# Side-chain substitutions in a minibinder against an Lrp/AsnC family regulator

The binder covers a stretch of β-sheet and its adjoining loops on an Lrp/AsnC family transcriptional regulator from Thermococci. Aliphatic and aromatic side chains make up much of this surface, with charged residues and exposed backbone around them. The binder, 88 residues long, pairs a short strand with one of the target's strands and lays its first two helices across the sheet and loops.

Target sequence: MLEAVLLIWGVRDEVLEKLPIKGHWLYGEYDFIAFLRFEDNKELEEFKRELHHLIGSEKFKIYPVKYSARKEPFQP

Starting binder sequence: HLGEEEEIEVNANNLEDLIVYVFLALENAAAEYGLEDEKDITIIIEILQGEVIRLLRSGNIEDEEAFLQYLKNMVYTVVGEYVRIKSQ

A model of the two together, with the target as the first chain:
């Protein structure tokens, strides 16, 4: 199980609406953000290839999620 | 999973990285406070996005780890206050 965050920008609304991705619309310079889950790296790479075909590799970034030790809250 | 949390690799001087970091913190905070309504999440995202852009443009990031922790604390504060107000 791999988890990742997807960020999309510079894509027309009608194209975004057709993507089979549940997420949140943004405004300003960025268009869409979503939390994604994949069975393995193969599925993730297949998704990336498909998304590249649909909107281009310059229009999205995928951030792999990992678990880490919880950091202490910052206090001013 | 006690004492563990989801996170990403982040460059604190990169706007895209910070937006994603804050979004992940929001997902964690929303789960903790039981906030599930997508309209509520969208509103909070808009608030946080504006704050992240403003803070990054201030240009005063000397301690990257402390700054990222500050952002995470801000997210939890905003979510907690949103839930408190909504429940009234």
């Amino acid at each position: 199980m791999l988890e990742a965050v997807l960020l999309i920008w510079g894509v027309r609304d009608e194209v975004l609406e057709k993507l089979p991705i549940k997420g949140h619309w943004l405004y300003g310079e960025y268009d869409f953000i979503a939390f994604l889950r994949f069975e393995d790296n193969k599925e993730l790479e297949e998704f990336k290839r498909e998304l590249h075909h649909l909107i281009g590799s310059e229009k999205f970034k995928i951030y792999p999620v990992k678990y880490s030790a919880r950091k202490e809250p910052f206090q001013p | 999973h006690l004492g563990e949390e989801e996170e990403i690799e982040v460059n604190a001087n990169n706007l895209e990285d910070l937006i994603v970091y804050v979004f992940l913190a929001l997902e964690n905070a929303a789960a903790e406070y039981g906030l599930e309504d997508e309209k509520d999440i969208t509103i909070i995202i808009e608030i946080l996005q504006g704050e992240v852009i403003r803070l990054l443009r201030s240009g005063n990031i000397e301690d990257e780890e402390a700054f990222l922790q500050y952002l995470k604390n801000m997210v939890y504060t905003v979510v907690g206050e949103y839930v408190r107000i909504k429940s009234q």

All structures are predicted, and every outcome is computed from those interfaces rather than measured. Each step applies its substitutions to the working design, the best-ranked binder up to that point, and is compared with it.

## Lys72→Asp

Lys72→Asp leaves the ranking essentially unchanged. In the binder's third helix, Lys72 only grazes target Lys71, and the aspartate makes no lasting contact. The position seems too peripheral for a charge reversal to matter, and the starting sequence remains the working design.

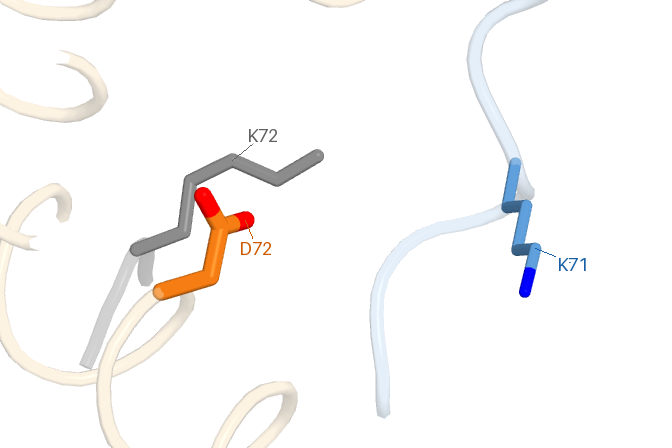
Lys72→Asp beside target Lys71, with the old side chain in gray, the new one in orange and the target's residues in blue. Here and below, any dashes link polar atoms that lie close in one sampled model; the text counts only contacts that most of the models share.

## Glu7→Gln + Val20→Ile + Ala66→Phe

With Glu7→Gln + Val20→Ile + Ala66→Phe, the design ranks far worse. In the working design, strand residue Glu7 pairs with the backbone of target Lys66 and hydrogen-bonds to target Ser68. Binder Val20, in the first helix, rests on target Val5, Leu7 and Tyr63, while binder Ala66 lies off the interface. The variant cannot be placed reliably on the target, so no new contacts reveal which substitution is responsible.

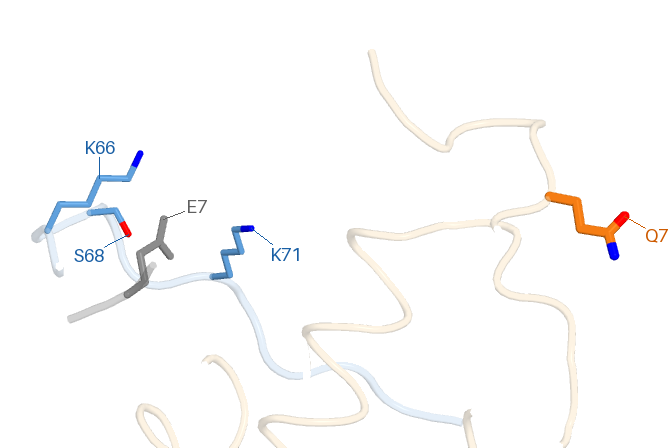
Glu7→Gln, overlaid on the working design's pose, with target Lys66, Ser68 and Lys71.

## Glu6→Arg

The predicted effect of Glu6→Arg is positive. Either side chain reaches from the binder's strand across target Phe35, Val65 and Tyr67, but glutamate puts a negative charge near target Glu3, whereas arginine forms a salt bridge with it. Relief of that repulsion plausibly outweighs arginine's proximity to the like-charged target Arg37. Arg6 is carried forward.

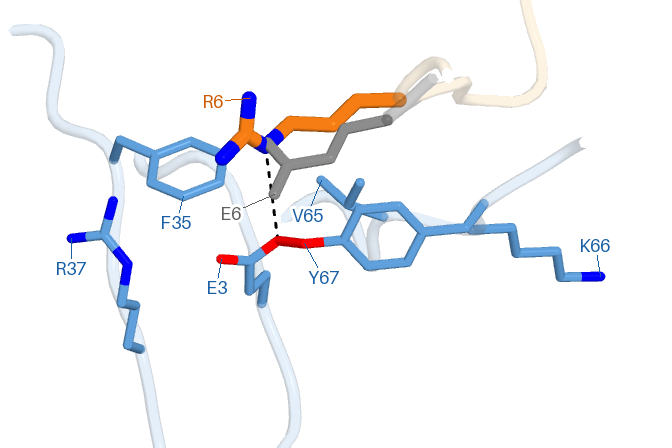
Glu6→Arg among target Glu3, Phe35, Arg37, Val65 and Tyr67.

## Glu9→Asp + Asp17→Lys + Phe23→Tyr + Thr77→Gln

Glu9→Asp + Asp17→Lys + Phe23→Tyr + Thr77→Gln has a strongly negative predicted effect. In the binder's first helix, Asp17 forms a salt bridge with target Lys61 and hydrogen bonds with target Tyr63; lysine loses these, probably repelled by Lys61. Binder Tyr23 retains the phenylalanine's contacts and adds a hydrogen bond to the backbone of target Phe35. Binder Asp9 pairs with target Lys66, and binder position 77 touches nothing on the target. The charge reversal is the likeliest cause, although it is not isolated, and the set is dropped.

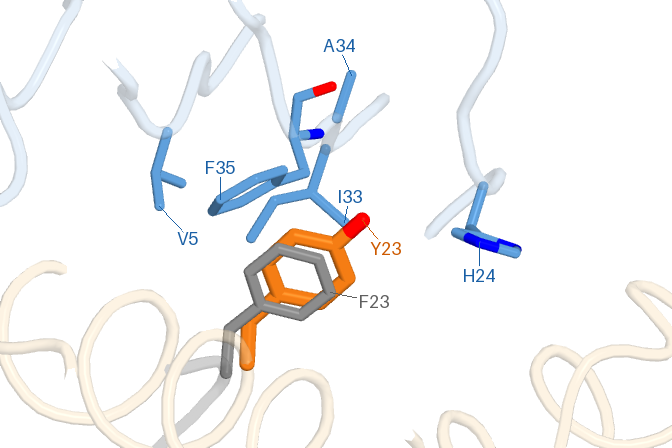
Phe23→Tyr with target Val5, His24, Ile33, Ala34 and Phe35.

## Phe23→Leu + Glu32→Gln + Ile45→Tyr

The variant carrying Phe23→Leu + Glu32→Gln + Ile45→Tyr ranks worse. The ring of binder Phe23 spans target Val5, His24, Ile33, Ala34 and Phe35, whereas leucine reaches only Leu26 and Ile33. Binder Gln32 gives up a salt bridge to target Arg70, and binder Tyr45 leans on target Leu26 as isoleucine does. Both reduced packing and the lost charge pair could contribute.

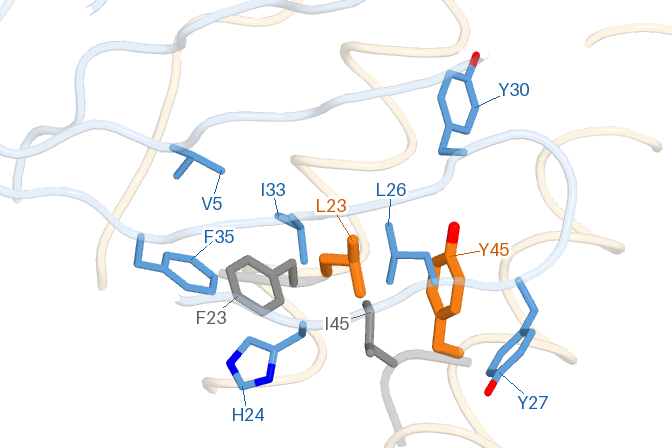
Phe23→Leu + Ile45→Tyr with target Val5, His24, Leu26, Ile33 and Phe35.

## Gly3→Asp + Ile8→Glu + Glu32→Trp + Ile41→Ser

For Gly3→Asp + Ile8→Glu + Glu32→Trp + Ile41→Ser, the predicted effect is large and negative. In the working design, Gly3 and Glu32 hold target Arg70 by a backbone hydrogen bond and a salt bridge, respectively. Binder Ile8 covers target Tyr63 and Val65, and binder Ile41 meets target His24. Making both isoleucines polar may strip away useful hydrophobic contact, but the variant has no dependable modelled placement in which to check this.

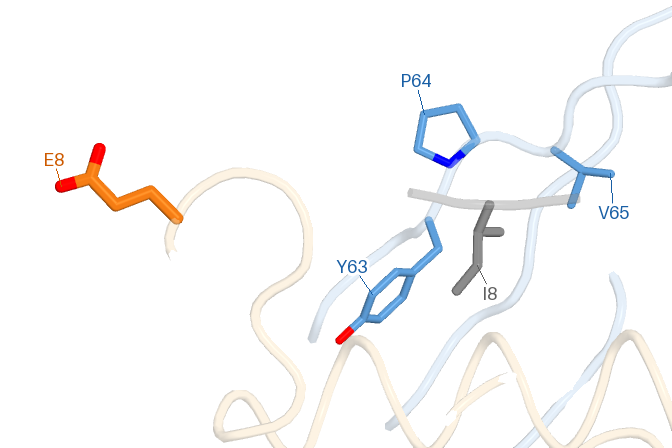
Ile8→Glu, overlaid on the working design's pose, with target Tyr63, Pro64 and Val65.

## Phe23→Leu

On its own, Phe23→Leu ranks worse. Of the target patch beneath the ring, leucine touches only Ile33, and nearby binder Arg6 loses contact with target Phe35. This step isolates the substitution and suggests that a smaller, branched side chain cannot cover the surface that a flat ring does. Phe23 stays in the working design.

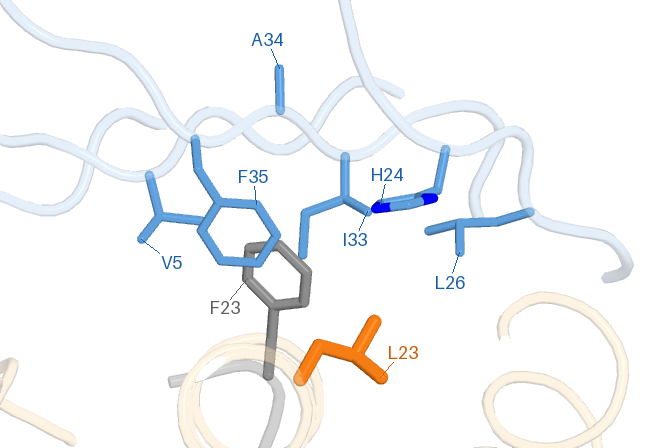
Phe23→Leu with target Val5, His24, Leu26, Ile33, Ala34 and Phe35.

## Glu4→His + Val20→Leu + Phe23→Ile

Together, Glu4→His + Val20→Leu + Phe23→Ile rank far worse. Binder Ile23, like leucine, reaches only target Ile33. Binder Leu20 extends the valine's contacts to target Leu6 and Lys61, and His4 in the binder's strand settles against target Tyr67. Losing the ring probably explains part of the decline. The larger residue at position 20 may also displace the helix, since binder Asp17 loses a backbone hydrogen bond with target Tyr63.

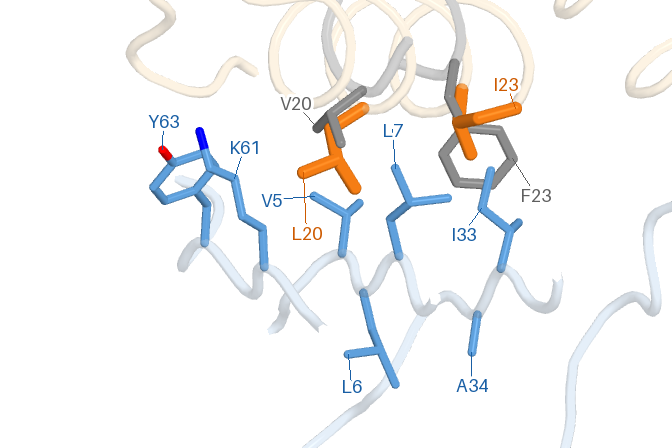
Val20→Leu + Phe23→Ile with target Val5, Leu7, Ile33, Lys61 and Tyr63.

## Glu16→Asp + Leu24→Val + Glu46→Asn

With Glu16→Asp + Leu24→Val + Glu46→Asn, the design ranks far better. Near the start of the binder's first helix, Asp16 preserves the contacts with target Leu7 and Tyr30, adding a backbone hydrogen bond with Tyr30 and a salt bridge to target Lys61. In the second helix, Asn46 hydrogen-bonds to the target backbone at both Trp25 and Tyr27, where glutamate reaches only Tyr27. Binder Val24, by contrast, withdraws from target Phe35 and Val65.

The shorter polar side chains appear to fit the target loops more closely, and an amide can donate hydrogen bonds as well as accept them. The credit cannot be apportioned, and all three substitutions enter the working design.

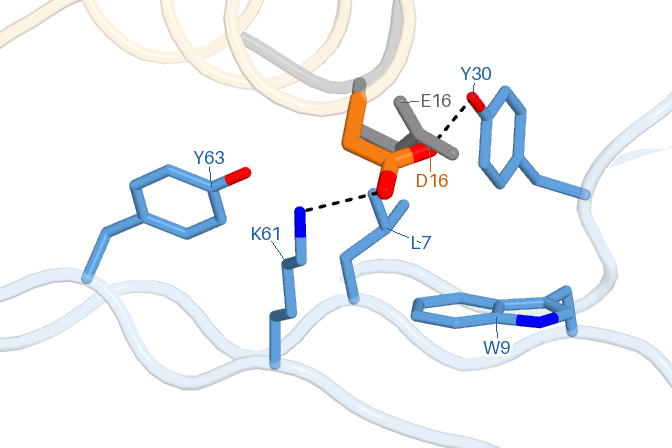
Glu16→Asp with target Leu7, Trp9, Tyr30, Lys61 and Tyr63.

## Arg6→Lys + Asn14→Asp + Glu27→Leu + Leu56→Phe

Arg6→Lys + Asn14→Asp + Glu27→Leu + Leu56→Phe has a positive predicted effect. Binder Lys6 still lies across target Phe35, Val65 and Tyr67, losing a hydrogen bond to Tyr67 but avoiding target Arg37. Asp14, in a binder loop, gains a salt bridge to target Lys61, and first-helix Leu27 makes nonpolar contact with target Phe35. Binder position 56 stays off the interface. Better charge matching and fuller coverage of Phe35 are both plausible contributors, and all four substitutions are kept.

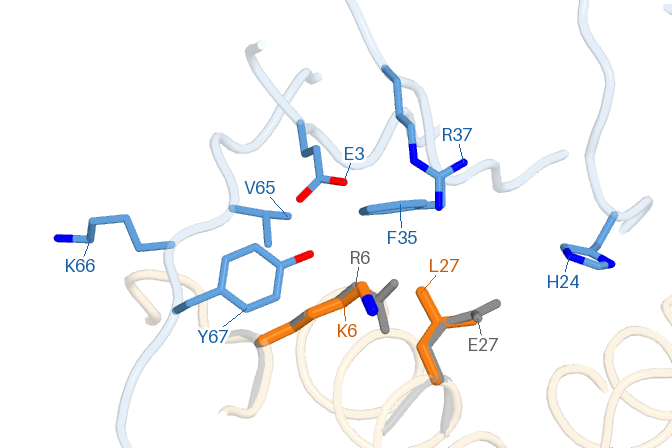
Arg6→Lys + Glu27→Leu with target His24, Phe35, Arg37, Val65 and Tyr67.

## Gly3→Tyr + Glu4→Phe + Glu9→Asp

The predicted effect of Gly3→Tyr + Glu4→Phe + Glu9→Asp is roughly neutral. Binder Tyr3 keeps the backbone hydrogen bond to target Arg70 and lies along the target from there to Pro73. Binder Phe4 trades target Tyr67 for Ala69, while Asp9 preserves the salt bridge to target Lys66. Extra contact at this margin seems to add little, and the working design is retained.

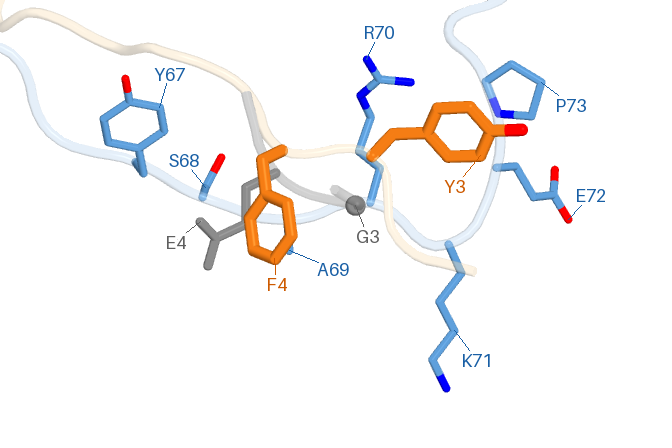
Gly3→Tyr + Glu4→Phe beside the target segment from Tyr67 to Pro73.

## Glu4→Leu + Lys6→Arg + Arg54→Glu + Gly80→Ala

Glu4→Leu + Lys6→Arg + Arg54→Glu + Gly80→Ala ranks about level with the working design and is not adopted. Binder Leu4 touches target Tyr67 as glutamate does, and Arg6 keeps the lysine's packing while again approaching target Arg37. Binder positions 54 and 80, in the second and third helices, make no persistent target contact, so the interface changes little.

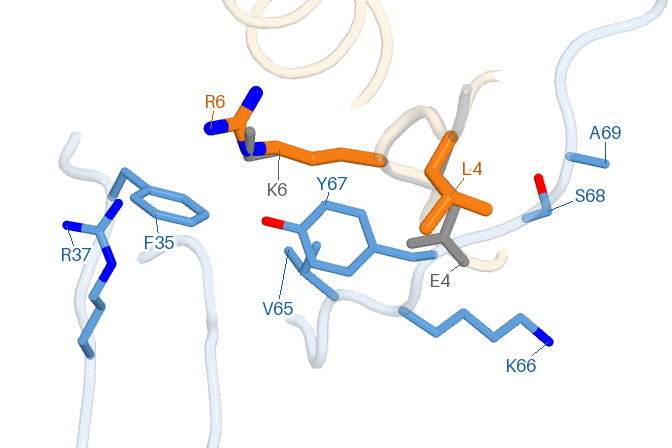
Lys6→Arg + Glu4→Leu with target Phe35, Arg37, Val65 and Tyr67.

## Glu4→Leu + Lys6→Arg + Val75→Thr

After Glu4→Leu + Lys6→Arg + Val75→Thr, the ranking again holds steady. The two strand residues pack as in the preceding step, with binder Arg6 also hydrogen-bonding to target Tyr67, and third-helix Thr75 lies off the interface. Lysine and arginine appear largely interchangeable here, and the working design keeps Lys6.

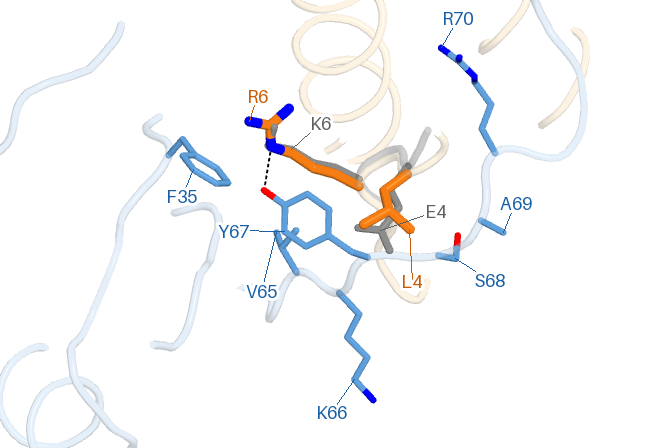
Lys6→Arg + Glu4→Leu with target Phe35 and the segment from Val65 to Arg70.

## Glu4→Leu + Ile45→Ala + Val78→Thr

Glu4→Leu + Ile45→Ala + Val78→Thr makes no appreciable difference to the ranking and is set aside. Binder Leu4 now only skims the target around Tyr67, second-helix Ala45 nearly loses touch with target Leu26, and binder position 78 makes no contact. The isoleucine's packing against Leu26 therefore seems dispensable in this background.

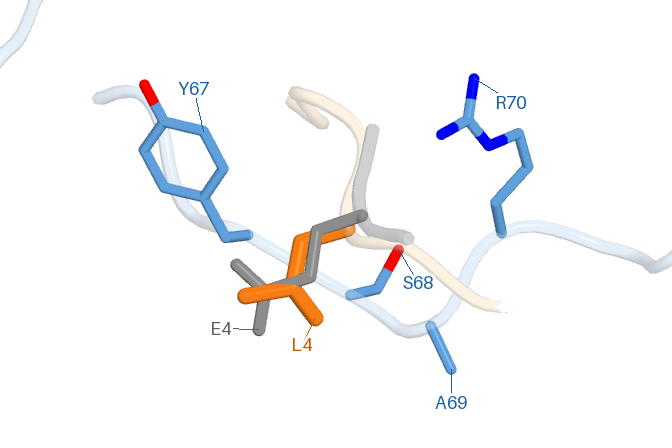
Glu4→Leu beside target Tyr67, Ser68, Ala69 and Arg70.

## Lys6→Leu + Val20→Ala + Gln49→Glu

The combination Lys6→Leu + Val20→Ala + Gln49→Glu ranks about the same. Binder Leu6 reproduces the lysine's packing without a charge, while Ala20 retains target Tyr63 but lets go of target Val5 and Leu7. In the second helix, Glu49 hydrogen-bonds to the target backbone at Gly28, Glu29 and Tyr30, where glutamine reaches only Tyr30. A carboxylate suits a loop's backbone NH groups, so this gain may offset the lost packing, or each change may simply be small. None is carried forward.

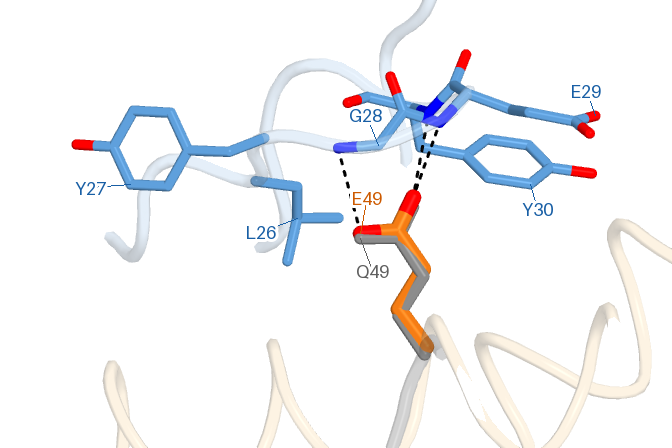
Gln49→Glu beside the target loop from Leu26 to Tyr30.

## Val20→Met + Thr42→Gln + Asn46→Glu

For Val20→Met + Thr42→Gln + Asn46→Glu, the predicted effect is negative. Binder Met20 reaches further, to target Leu6 and Ile33, but binder Asp17 loses its backbone hydrogen bond with target Tyr63, as in the Leu20 variant. In the second helix, Gln42 exchanges a hydrogen bond to target His24 for one to the backbone of target Trp25, a partner that Glu46 loses. Crowding at position 20 is a reasonable reading, though the polar changes may share responsibility.

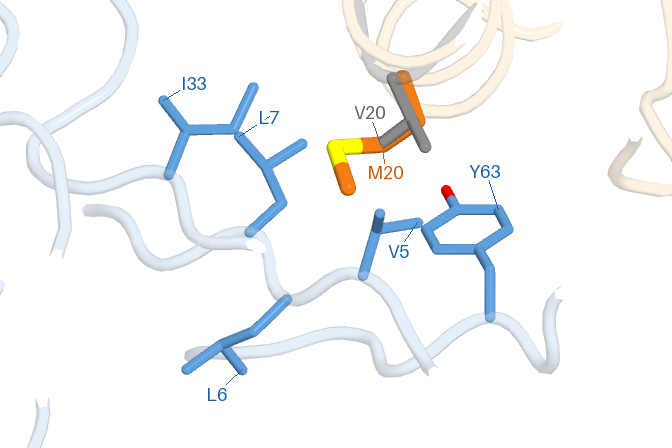
Val20→Met with target Val5, Leu6, Leu7, Ile33 and Tyr63.

## Lys6→Leu + Ala25→Val + Gly80→Ala

Lys6→Leu + Ala25→Val + Gly80→Ala has no clear predicted effect, and the working design stands. Binder Leu6 rests against target Phe35 and Tyr67, while binder positions 25 and 80 do not engage the target. Leucine's repeated tolerance suggests that the earlier gain at position 6 owes more to removing an acid than to supplying a base.

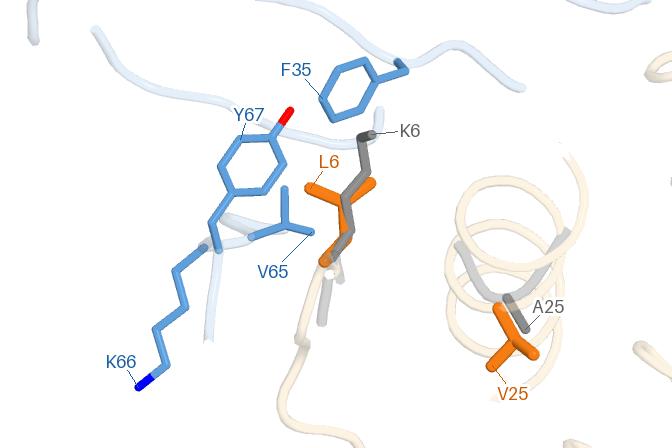
Lys6→Leu + Ala25→Val with target Phe35, Val65, Lys66 and Tyr67.

## Asn46→Leu

With Asn46→Leu alone, the ranking is much the same. Leucine stays against target Leu26 but cannot make the asparagine's hydrogen bonds to the target backbone at Trp25 and Tyr27. The contacts do not explain why this costs so little, and the result cautions against crediting those bonds for the gain when Asn46 enters the design. The asparagine is retained.

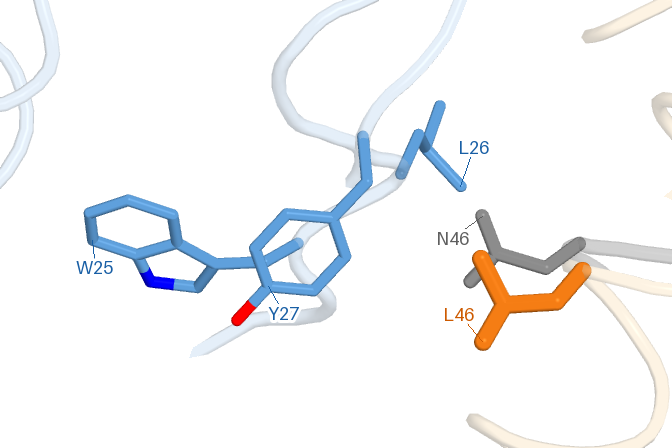
Asn46→Leu beside target Trp25, Leu26 and Tyr27.

## The final design and what the target favors

The best design overall is the one formed at the Arg6→Lys + Asn14→Asp + Glu27→Leu + Leu56→Phe step. It ranks far better than the start, from which it differs by Glu6→Lys + Asn14→Asp + Glu16→Asp + Leu24→Val + Glu27→Leu + Glu46→Asn + Leu56→Phe, and its interface is predicted with confidence.

Final binder sequence: HLGEEKEIEVNANDLDDLIVYVFVALLNAAAEYGLEDEKDITIIINILQGEVIRLFRSGNIEDEEAFLQYLKNMVYTVVGEYVRIKSQ

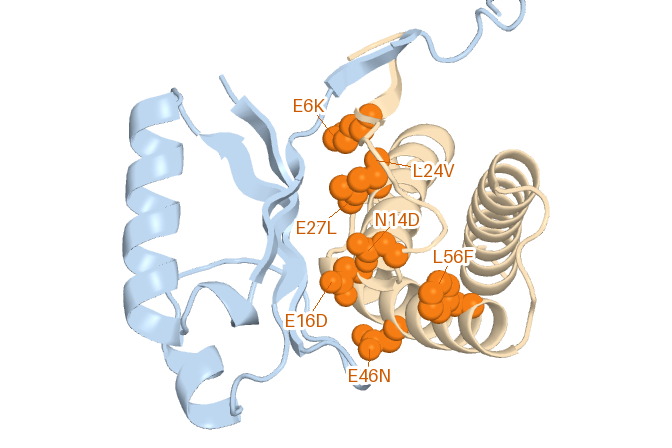
The final complex, with the target in pale blue, the binder in pale orange and side chains that differ from the start as orange spheres.

The predictions favor a binder whose first helix covers the target's hydrophobic sheet with an aromatic ring at position 23 and a small side chain, valine or alanine, at position 20. The best-ranked designs also set Leu27 against target Phe35 and place aspartates at binder positions 14, 16 and 17, facing target Lys61, Tyr30 and Tyr63, although this evidence comes from combined substitutions.

Alongside the helix, binder residues 3, 5 and 7 pair with the target's backbone, Ile8 supplies nonpolar contact, and position 6 accepts lysine, arginine or leucine. The second helix covers the target loop from His24 to Tyr30 and seems more permissive, tolerating alanine at 45, leucine at 46 and glutamate at 49.

The predictions most directly disfavor glutamate at binder position 6 and leucine in place of the ring at 23. With less certainty, they also argue against a positive charge at 17, side chains larger than valine at 20, and polar replacements for the isoleucines at 8 and 41.